Researcher: The target is regulatory protein RecX from Methylococcales: MDPTDDKIRAECLRLLAGREHSRKELTQKLATHGFAKESIEAVLDQLAEENWQSDARYAESYARSRILKGYGPVFITYELRQNGIDPAHLPSFDLEALAKSVAGGWLALLRQVYRKKYSDSLIPNRNEWAKRNRFLQQRGFTNAMITDLFAFVRHAETGSGSFPGE

The starting minibinder is: MRLSEMSKKKAKEIRKLALEGVKELKKIVKYQKNPERALRILNYYERKIRTTKYLESLINAFLDAGEVITIGNKKYEKIAKKIKKIL

A model of the two together, with the target as the first chain:
């Protein structure tokens, strides 16, 4: 048994005890401790094989946490890719279903984020509209979603034919 | 150092104390963010403590188990001091 591999494994298990981690995240953290790349890769292969570490579980855990904090799909997908995880290559990962189960869907989440930030305050000019649009884009909502939100907001402000509960 | 290279009484007592320490840590896994994951890791270290032939491996597994738990445990710390005195 290689004492270096035991040290790498112990550090990984300590980190994984706290939360899920991506393979890339663990690799980067272990590299800062001065462990050899080949030893890191060998231990991470073992941890994945033994189901201690899973990029799929990381992706779900991360996405769930971000949805709860009011982030949309563009932001979450970008962040997963920065962590070496392409959501298209995770067959069990369904971001739409997560948003539905956690927040009632993307539009429901977007309304919640908007109401939390702006309440019922009216949009008095185009500068304020642009500012609010930019905020929602930075939260990772698509232009289509934001357009749908603002169509609903404009109906509520005019008092015309708005659906209850939207 | 192999455990067979030390007093049988000392080796037995060290292993017994290390296992008691992990048992104390298991009592507080419910306070961890992921209690099931923490318990699985503690079970991994418990197995290493039970089966290792080497003193350093035994001590390292005991200490590594302690690092899994984020809150203090006075009984675990007391056990750690007892082990240190035997060594």
């Amino acid at each position: 048994m290689d004492p270096t591999d035991d040290k790498i494994r112990a550090e990984c298990l300590r980190l994984l005890a706290g939360r899920e981690h991506s393979r890339k995240e663990l690799t980067q953290k272990l590299a800062t401790h001065g462990f050899a790349k080949e030893s890191i890769e060998a231990v991470l292969d073992q941890l994945a094989e033994e189901n201690w570490q899973s990029d799929a579980r990381y992706a779900e855990s991360y996405a769930r946490s971000r949805i709860l904090k009011g982030y949309g799909p563009v932001f979450i997908t970008y962040e997963l890719r920065q962590n070496g995880i392409d959501p298209a290559h995770l067959p069990s990962f369904d971001l739409e279903a997560l948003a539905k189960s956690v927040a009632g869907g993307w539009l429901a989440l977007l309304r919640q984020v908007y109401r939390k930030k702006y309440s019922d305050s009216l949009i008095p000019n185009r500068n304020e509209w642009a500012k609010r649009n930019r905020f929602l884009q930075q939260r990772g909502f698509t232009n289509a979603m934001i357009t749908d939100l603002f169509a609903f907001v404009r109906h509520a402000e005019t008092g015309s034919g708005s659906f209850p509960g939207e | 150092m192999r455990l067979s290279e030390m007093s049988k009484k000392k080796a037995k007592e060290i292993r017994k104390l290390a296992l008691e320490g992990v048992k104390e840590l298991k009592k507080i896994v419910k306070y961890q963010k992921n209690p099931e994951r923490a318990l699985r890791i503690l079970n991994y270290y418990e197995r290493k403590i039970r089966t290792t032939k080497y003193l350093e491996s035994l001590i390292n597994a005991f200490l590594d188990a302690g690092e899994v738990i984020t809150i203090g445990n006075k009984k675990y710390e007391k056990i750690a001091k007892k082990i240190k005195k035997i060594l």

Modeller: All structures and binding outcomes here are computed, not measured.

Researcher: I only have budget for designs that improve predicted binding. Does V22P with I28Y qualify?

Modeller: It doesn't; predicted binding falls sharply from the start. V22 and I28 sit in the binder's first helix, neither steadily touching the target, yet the new design cannot be placed reliably on RecX. Contacts don't explain this. Proline may disrupt the helix, or the larger tyrosine may strain the fold.

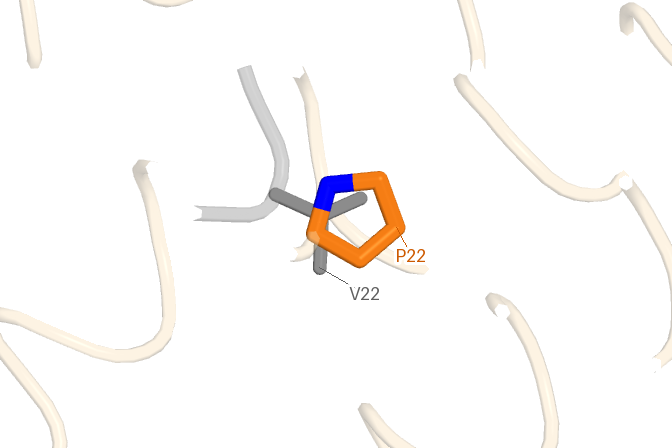
The V22P swap, with the old side chain gray and the new one orange; target residues, blue in close-ups, are too distant to be drawn here. Only one of the repeated predictions is pictured each time, with dashes for its possible hydrogen bonds; the description keeps to bonds found in a majority of the models.

Researcher: Judge R37E with Y44Q: does predicted binding drop?

Modeller: Yes, it drops steeply, and the modelled binding position becomes uncertain. Both swaps are in the binder's second helix. R37 hydrogen-bonds to the backbone of target L16 and forms a salt bridge with target E20, although it lies near the target's positive R57. Binder Y44 rests against target R9, L13 and W52. Glutamate could repel E20, and glutamine lacks tyrosine's broad ring, so either swap could be responsible.

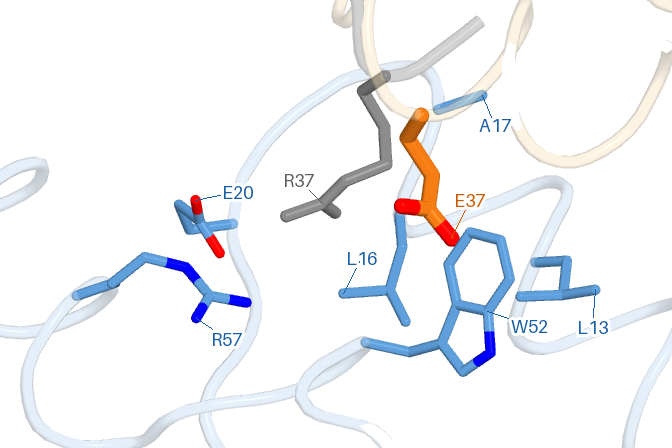
R37E laid onto the earlier design's pose, with target L16, E20 and R57.

Researcher: I'm tempted to drop R37Y with Y45F. Would I miss a better binder?

Modeller: No, drop it; predicted binding declines greatly, with no dependable arrangement of the complex. Tyrosine cannot reproduce binder R37's salt bridge. Binder Y45, also in the second helix, only grazes target A10 and L13, and phenylalanine removes its hydroxyl. This design cannot separate the two effects.

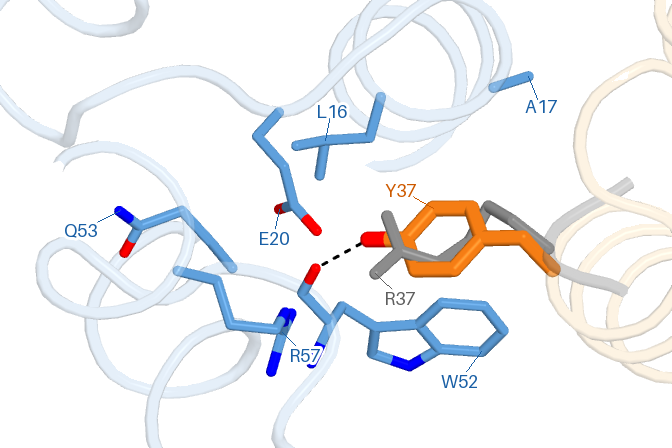
R37Y with target L16, A17, E20, W52 and R57.

Researcher: Compare V68I with the running best, still the starting design. Which binds more tightly?

Modeller: The V68I design is predicted to, and it becomes the running best. In the binder's third helix, valine just brushes target A17, while isoleucine settles against both R14 and A17 on the target. Its extra carbon probably closes a small gap.

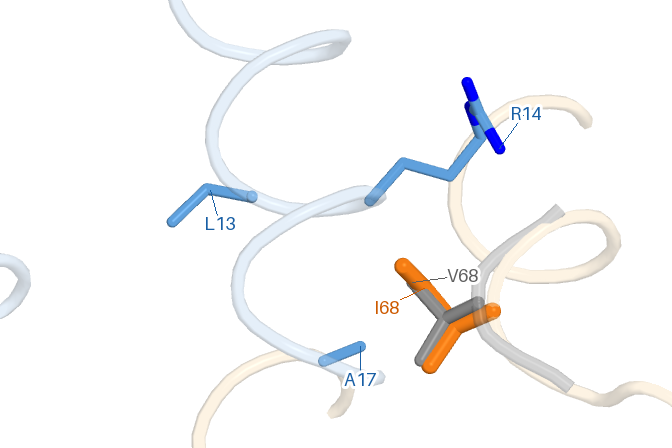
V68I with target L13, R14 and A17.

Researcher: Does R37E with I68M earn a place in my budget?

Modeller: It doesn't; predicted binding goes far down, and the binder has no trustworthy placement. Glutamate again puts a negative charge where arginine pairs with target E20. Methionine replaces the branched isoleucine against target R14 and A17 with a more flexible chain. R37E is suspect, but it is never tested alone.

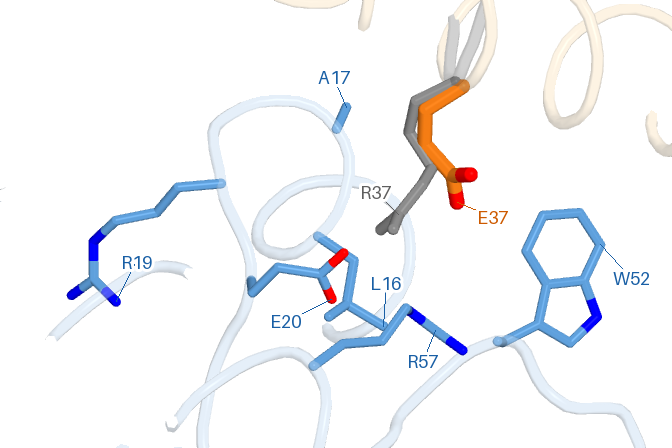
R37E overlaid on the earlier design's pose, with target L16, R19, E20 and R57.

Researcher: Judge Q32E: does binding to the target drop?

Modeller: No, it holds about steady in the prediction, and the swap is not carried forward. Neither glutamine nor glutamate at this binder loop position makes lasting contact with RecX. Nearby, binder N34 gains a hydrogen bond to the backbone of target G18, without evident benefit.

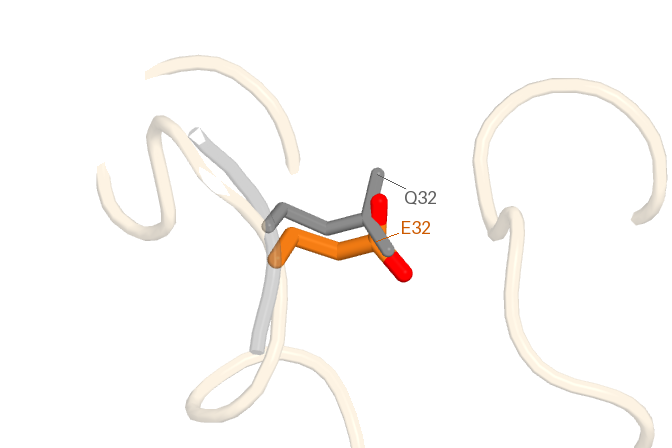
Q32E, with no target residue near enough to draw.

Researcher: If I leave out K74P, am I missing a better binder?

Modeller: No, it is predicted to bind about the same, so the running best stays. Position 74, in the binder's fourth helix, has no steady target contact as lysine or proline. Proline often disturbs helices, but this spot appears to tolerate it.

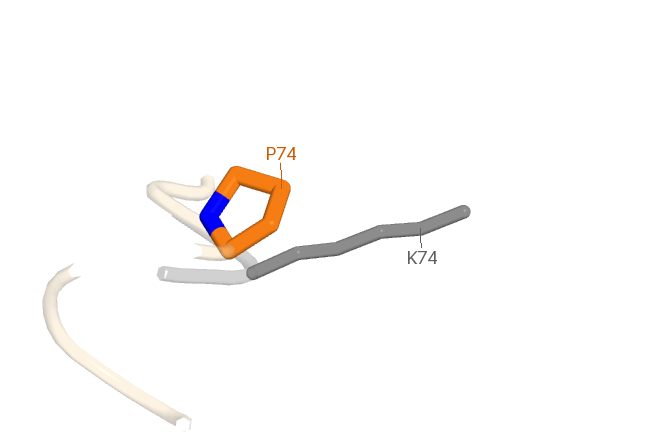
K74P, with no target residue within drawing distance.

Researcher: Which binds more tightly, K9E with D64W or the running best?

Modeller: The new design does in the prediction, and both swaps are carried forward alongside V68I. Position 9, in the binder's first helix, has no steady target contact before or after. In its third helix, D64 only skims target A10, whereas tryptophan lies across target D6, K7 and A10. The large ring covering more of that target helix is the likelier explanation, though a contribution from K9E cannot be excluded.

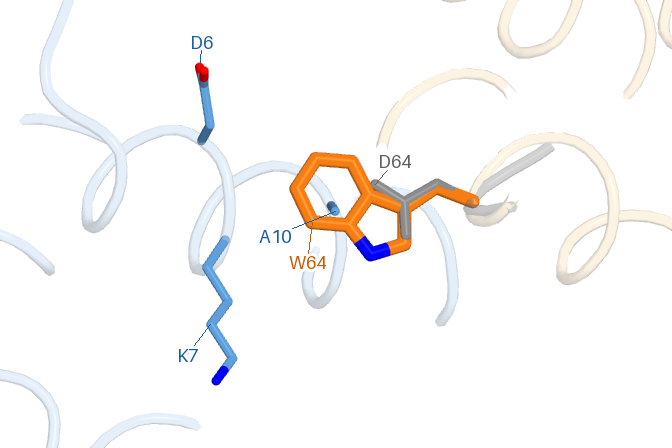
D64W with target D6, K7 and A10.

Researcher: My budget still covers only improvements. Does Y45F with K48F qualify?

Modeller: It doesn't; computed binding is much weaker, and the complex has no reliable geometry. K48, in the binder's second helix, forms a salt bridge with target D6, which phenylalanine cannot make. That loss may add to the cost of altering binder Y45 beside target A10 and L13.

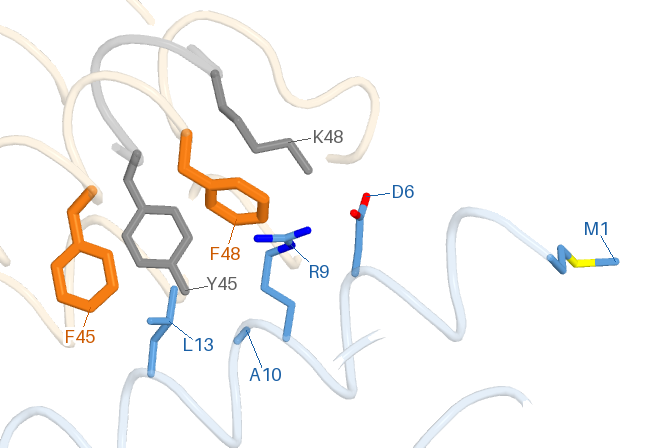
K48F and Y45F with target D6, R9, A10 and L13.

Researcher: Judge Y44A with K48H: does predicted binding fall?

Modeller: Yes, it falls a long way, leaving the binder's placement in doubt. In the running best, Y44 hydrogen-bonds to target R9 and nestles against target R9, L13 and W52. Alanine removes that whole ring. Histidine, shorter than lysine and mostly neutral, is a poor substitute opposite target D6. Both losses plausibly matter.

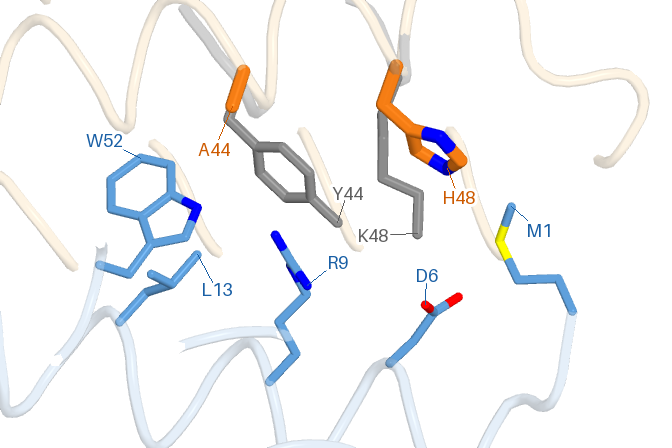
Y44A and K48H laid onto the earlier design's pose, with target D6, R9, L13 and W52.

Researcher: I'm inclined to skip K33L with R40Y. Would that cost me a better binder?

Modeller: No, skip it; predicted binding declines sharply. Binder loop position 33 lightly touches target G18 either way. R40, in the binder's second helix, hydrogen-bonds to the backbone of target E50 and N51 and leans on target W52. Tyrosine keeps only the W52 contact. Binder R37 also loses its packing against target A17, and binder K48 its salt bridge with target D6, suggesting a wider shift.

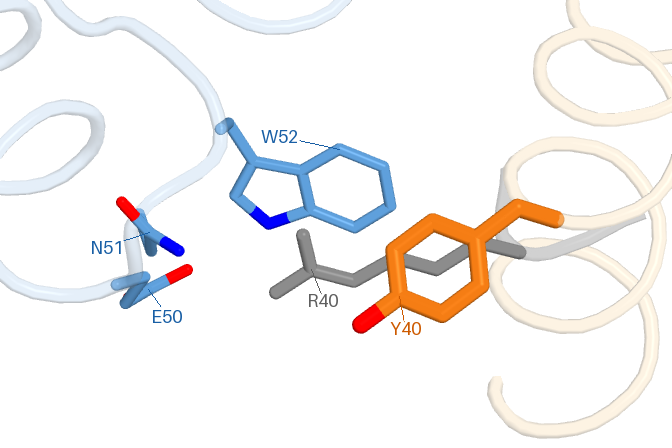
R40Y with target E50, N51 and W52.

Researcher: Compare Y45F alone with the running best: which binds more tightly?

Modeller: The running best does, as modelled. Tyrosine has only glancing contact with target A10 and L13, and phenylalanine sits more firmly on A10, but neighbouring binder Y44 loses its packing against target W52. Removing the hydroxyl may change how the helix sits. The decline is smaller than with K48F added, which supports a role for that lysine.

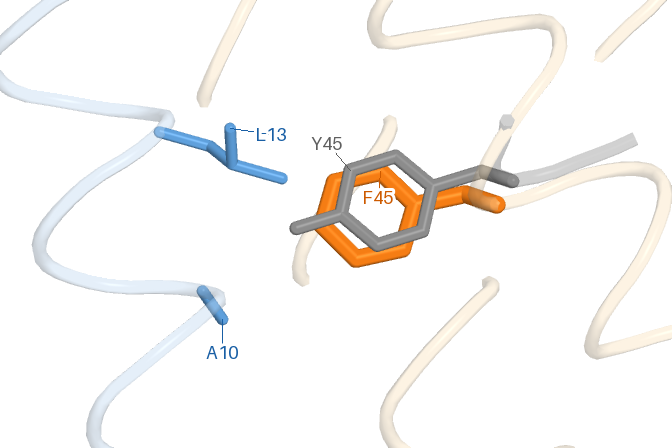
Y45F with target A10 and L13.

Researcher: Does R37W with W64M qualify for the budget?

Modeller: It doesn't; expected binding goes down heavily, and no convincing bound arrangement emerges. In the running best, R37 hydrogen-bonds to the target backbone at L16 and R19, lies against target L16 and A17, and pairs with target E20. Tryptophan there is bulky and uncharged, while W64M removes the ring covering target D6, K7 and A10. Either could account for the loss.

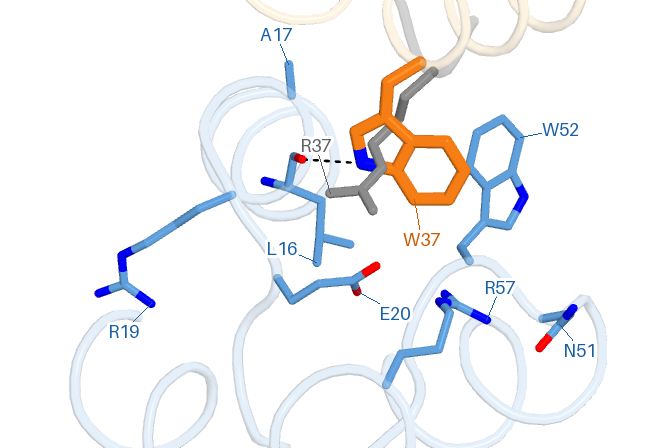
R37W with target L16, A17, R19, E20 and W52.

Researcher: Judge R40Y with I68L: does binding drop?

Modeller: Yes, the predicted drop is large. Tyrosine again keeps contact with target W52 but loses the backbone hydrogen bonds to target E50 and N51. Leucine only brushes target L13, R14 and A17, where isoleucine fits closely against the latter two. Both R40Y designs fare badly, suggesting that arginine's hydrogen bonds matter, although each carries another swap.

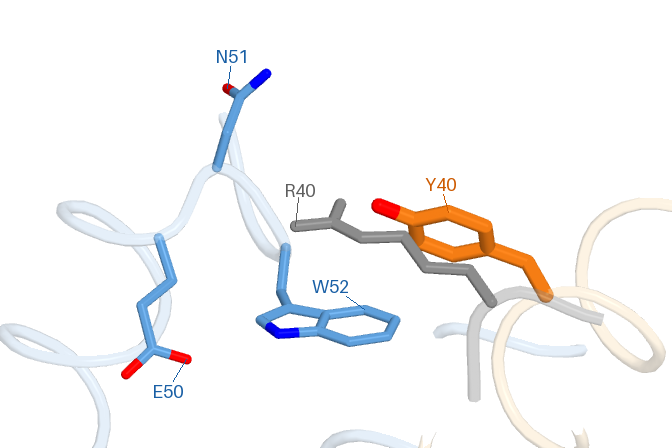
R40Y beside target E50, N51 and W52.

Researcher: I'm tempted to drop R37M with A38K. Would that mean missing a better binder?

Modeller: Yes, keep it; it is predicted to bind better and becomes the running best. Methionine gives up arginine's backbone hydrogen bonds and salt bridge, and rests on target W52 instead. Next along the binder's second helix, A38 has no steady contact, but lysine reaches target A17. Binder N34 gains a hydrogen bond to A17's backbone, while binder I68 loses its packing against target R14.

So binder R37 is replaceable. Flexible methionine may fit where glutamate and aromatic rings do not, while relieving repulsion from target R57, and K38 may take over the A17 contact. Neither swap can be credited alone.

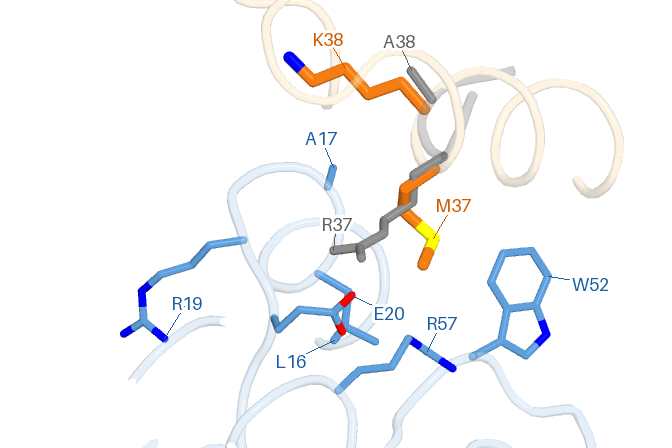
R37M and A38K with target L16, A17, E20, W52 and R57.

Researcher: Which design is best overall?

Modeller: The one carrying K9E, R37M, A38K, D64W and V68I. It is predicted to bind far better than the start, with a confidently modelled interface: MRLSEMSKEKAKEIRKLALEGVKELKKIVKYQKNPEMKLRILNYYERKIRTTKYLESLINAFLWAGEIITIGNKKYEKIAKKIKKIL

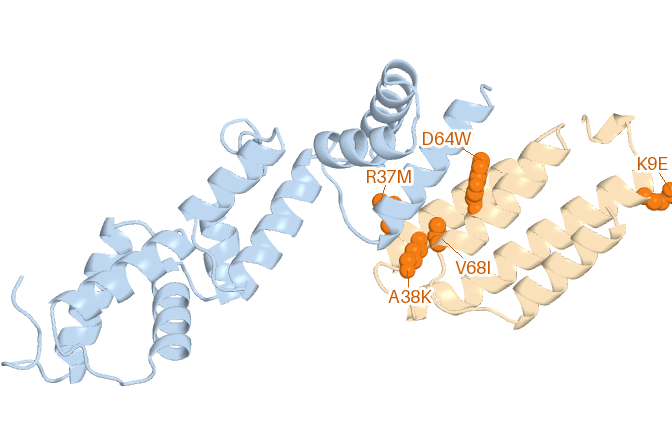
The final complex, with the target pale blue, the binder pale orange and side chains that differ from the start as orange spheres.

Researcher: What does this target want from a binder?

Modeller: The predictions favor a second helix that covers target L13, A17 and W52. Binder I41 supplies a branched nonpolar side chain against all three, though no swap tests it. Binder Y44 adds an aromatic ring against target R9, L13 and W52, and the flexible M37 and K38 pair reaches W52 and A17.

Around that patch, they favor polar anchors: binder R40 for the backbone of target E50 and N51, a positive K48 for target D6, and loop residue N34 for the backbone of target A17. On the binder's third helix, they favor a broad ring at 64 over target D6, K7 and A10, and isoleucine at 68 against target A17.

They disfavor Y45F even alone. On the less direct evidence of paired swaps, they also argue against glutamate or aromatic rings at binder position 37, tyrosine at 40, losing the ring at 44 or the charge at 48, and V22P with I28Y in the first helix.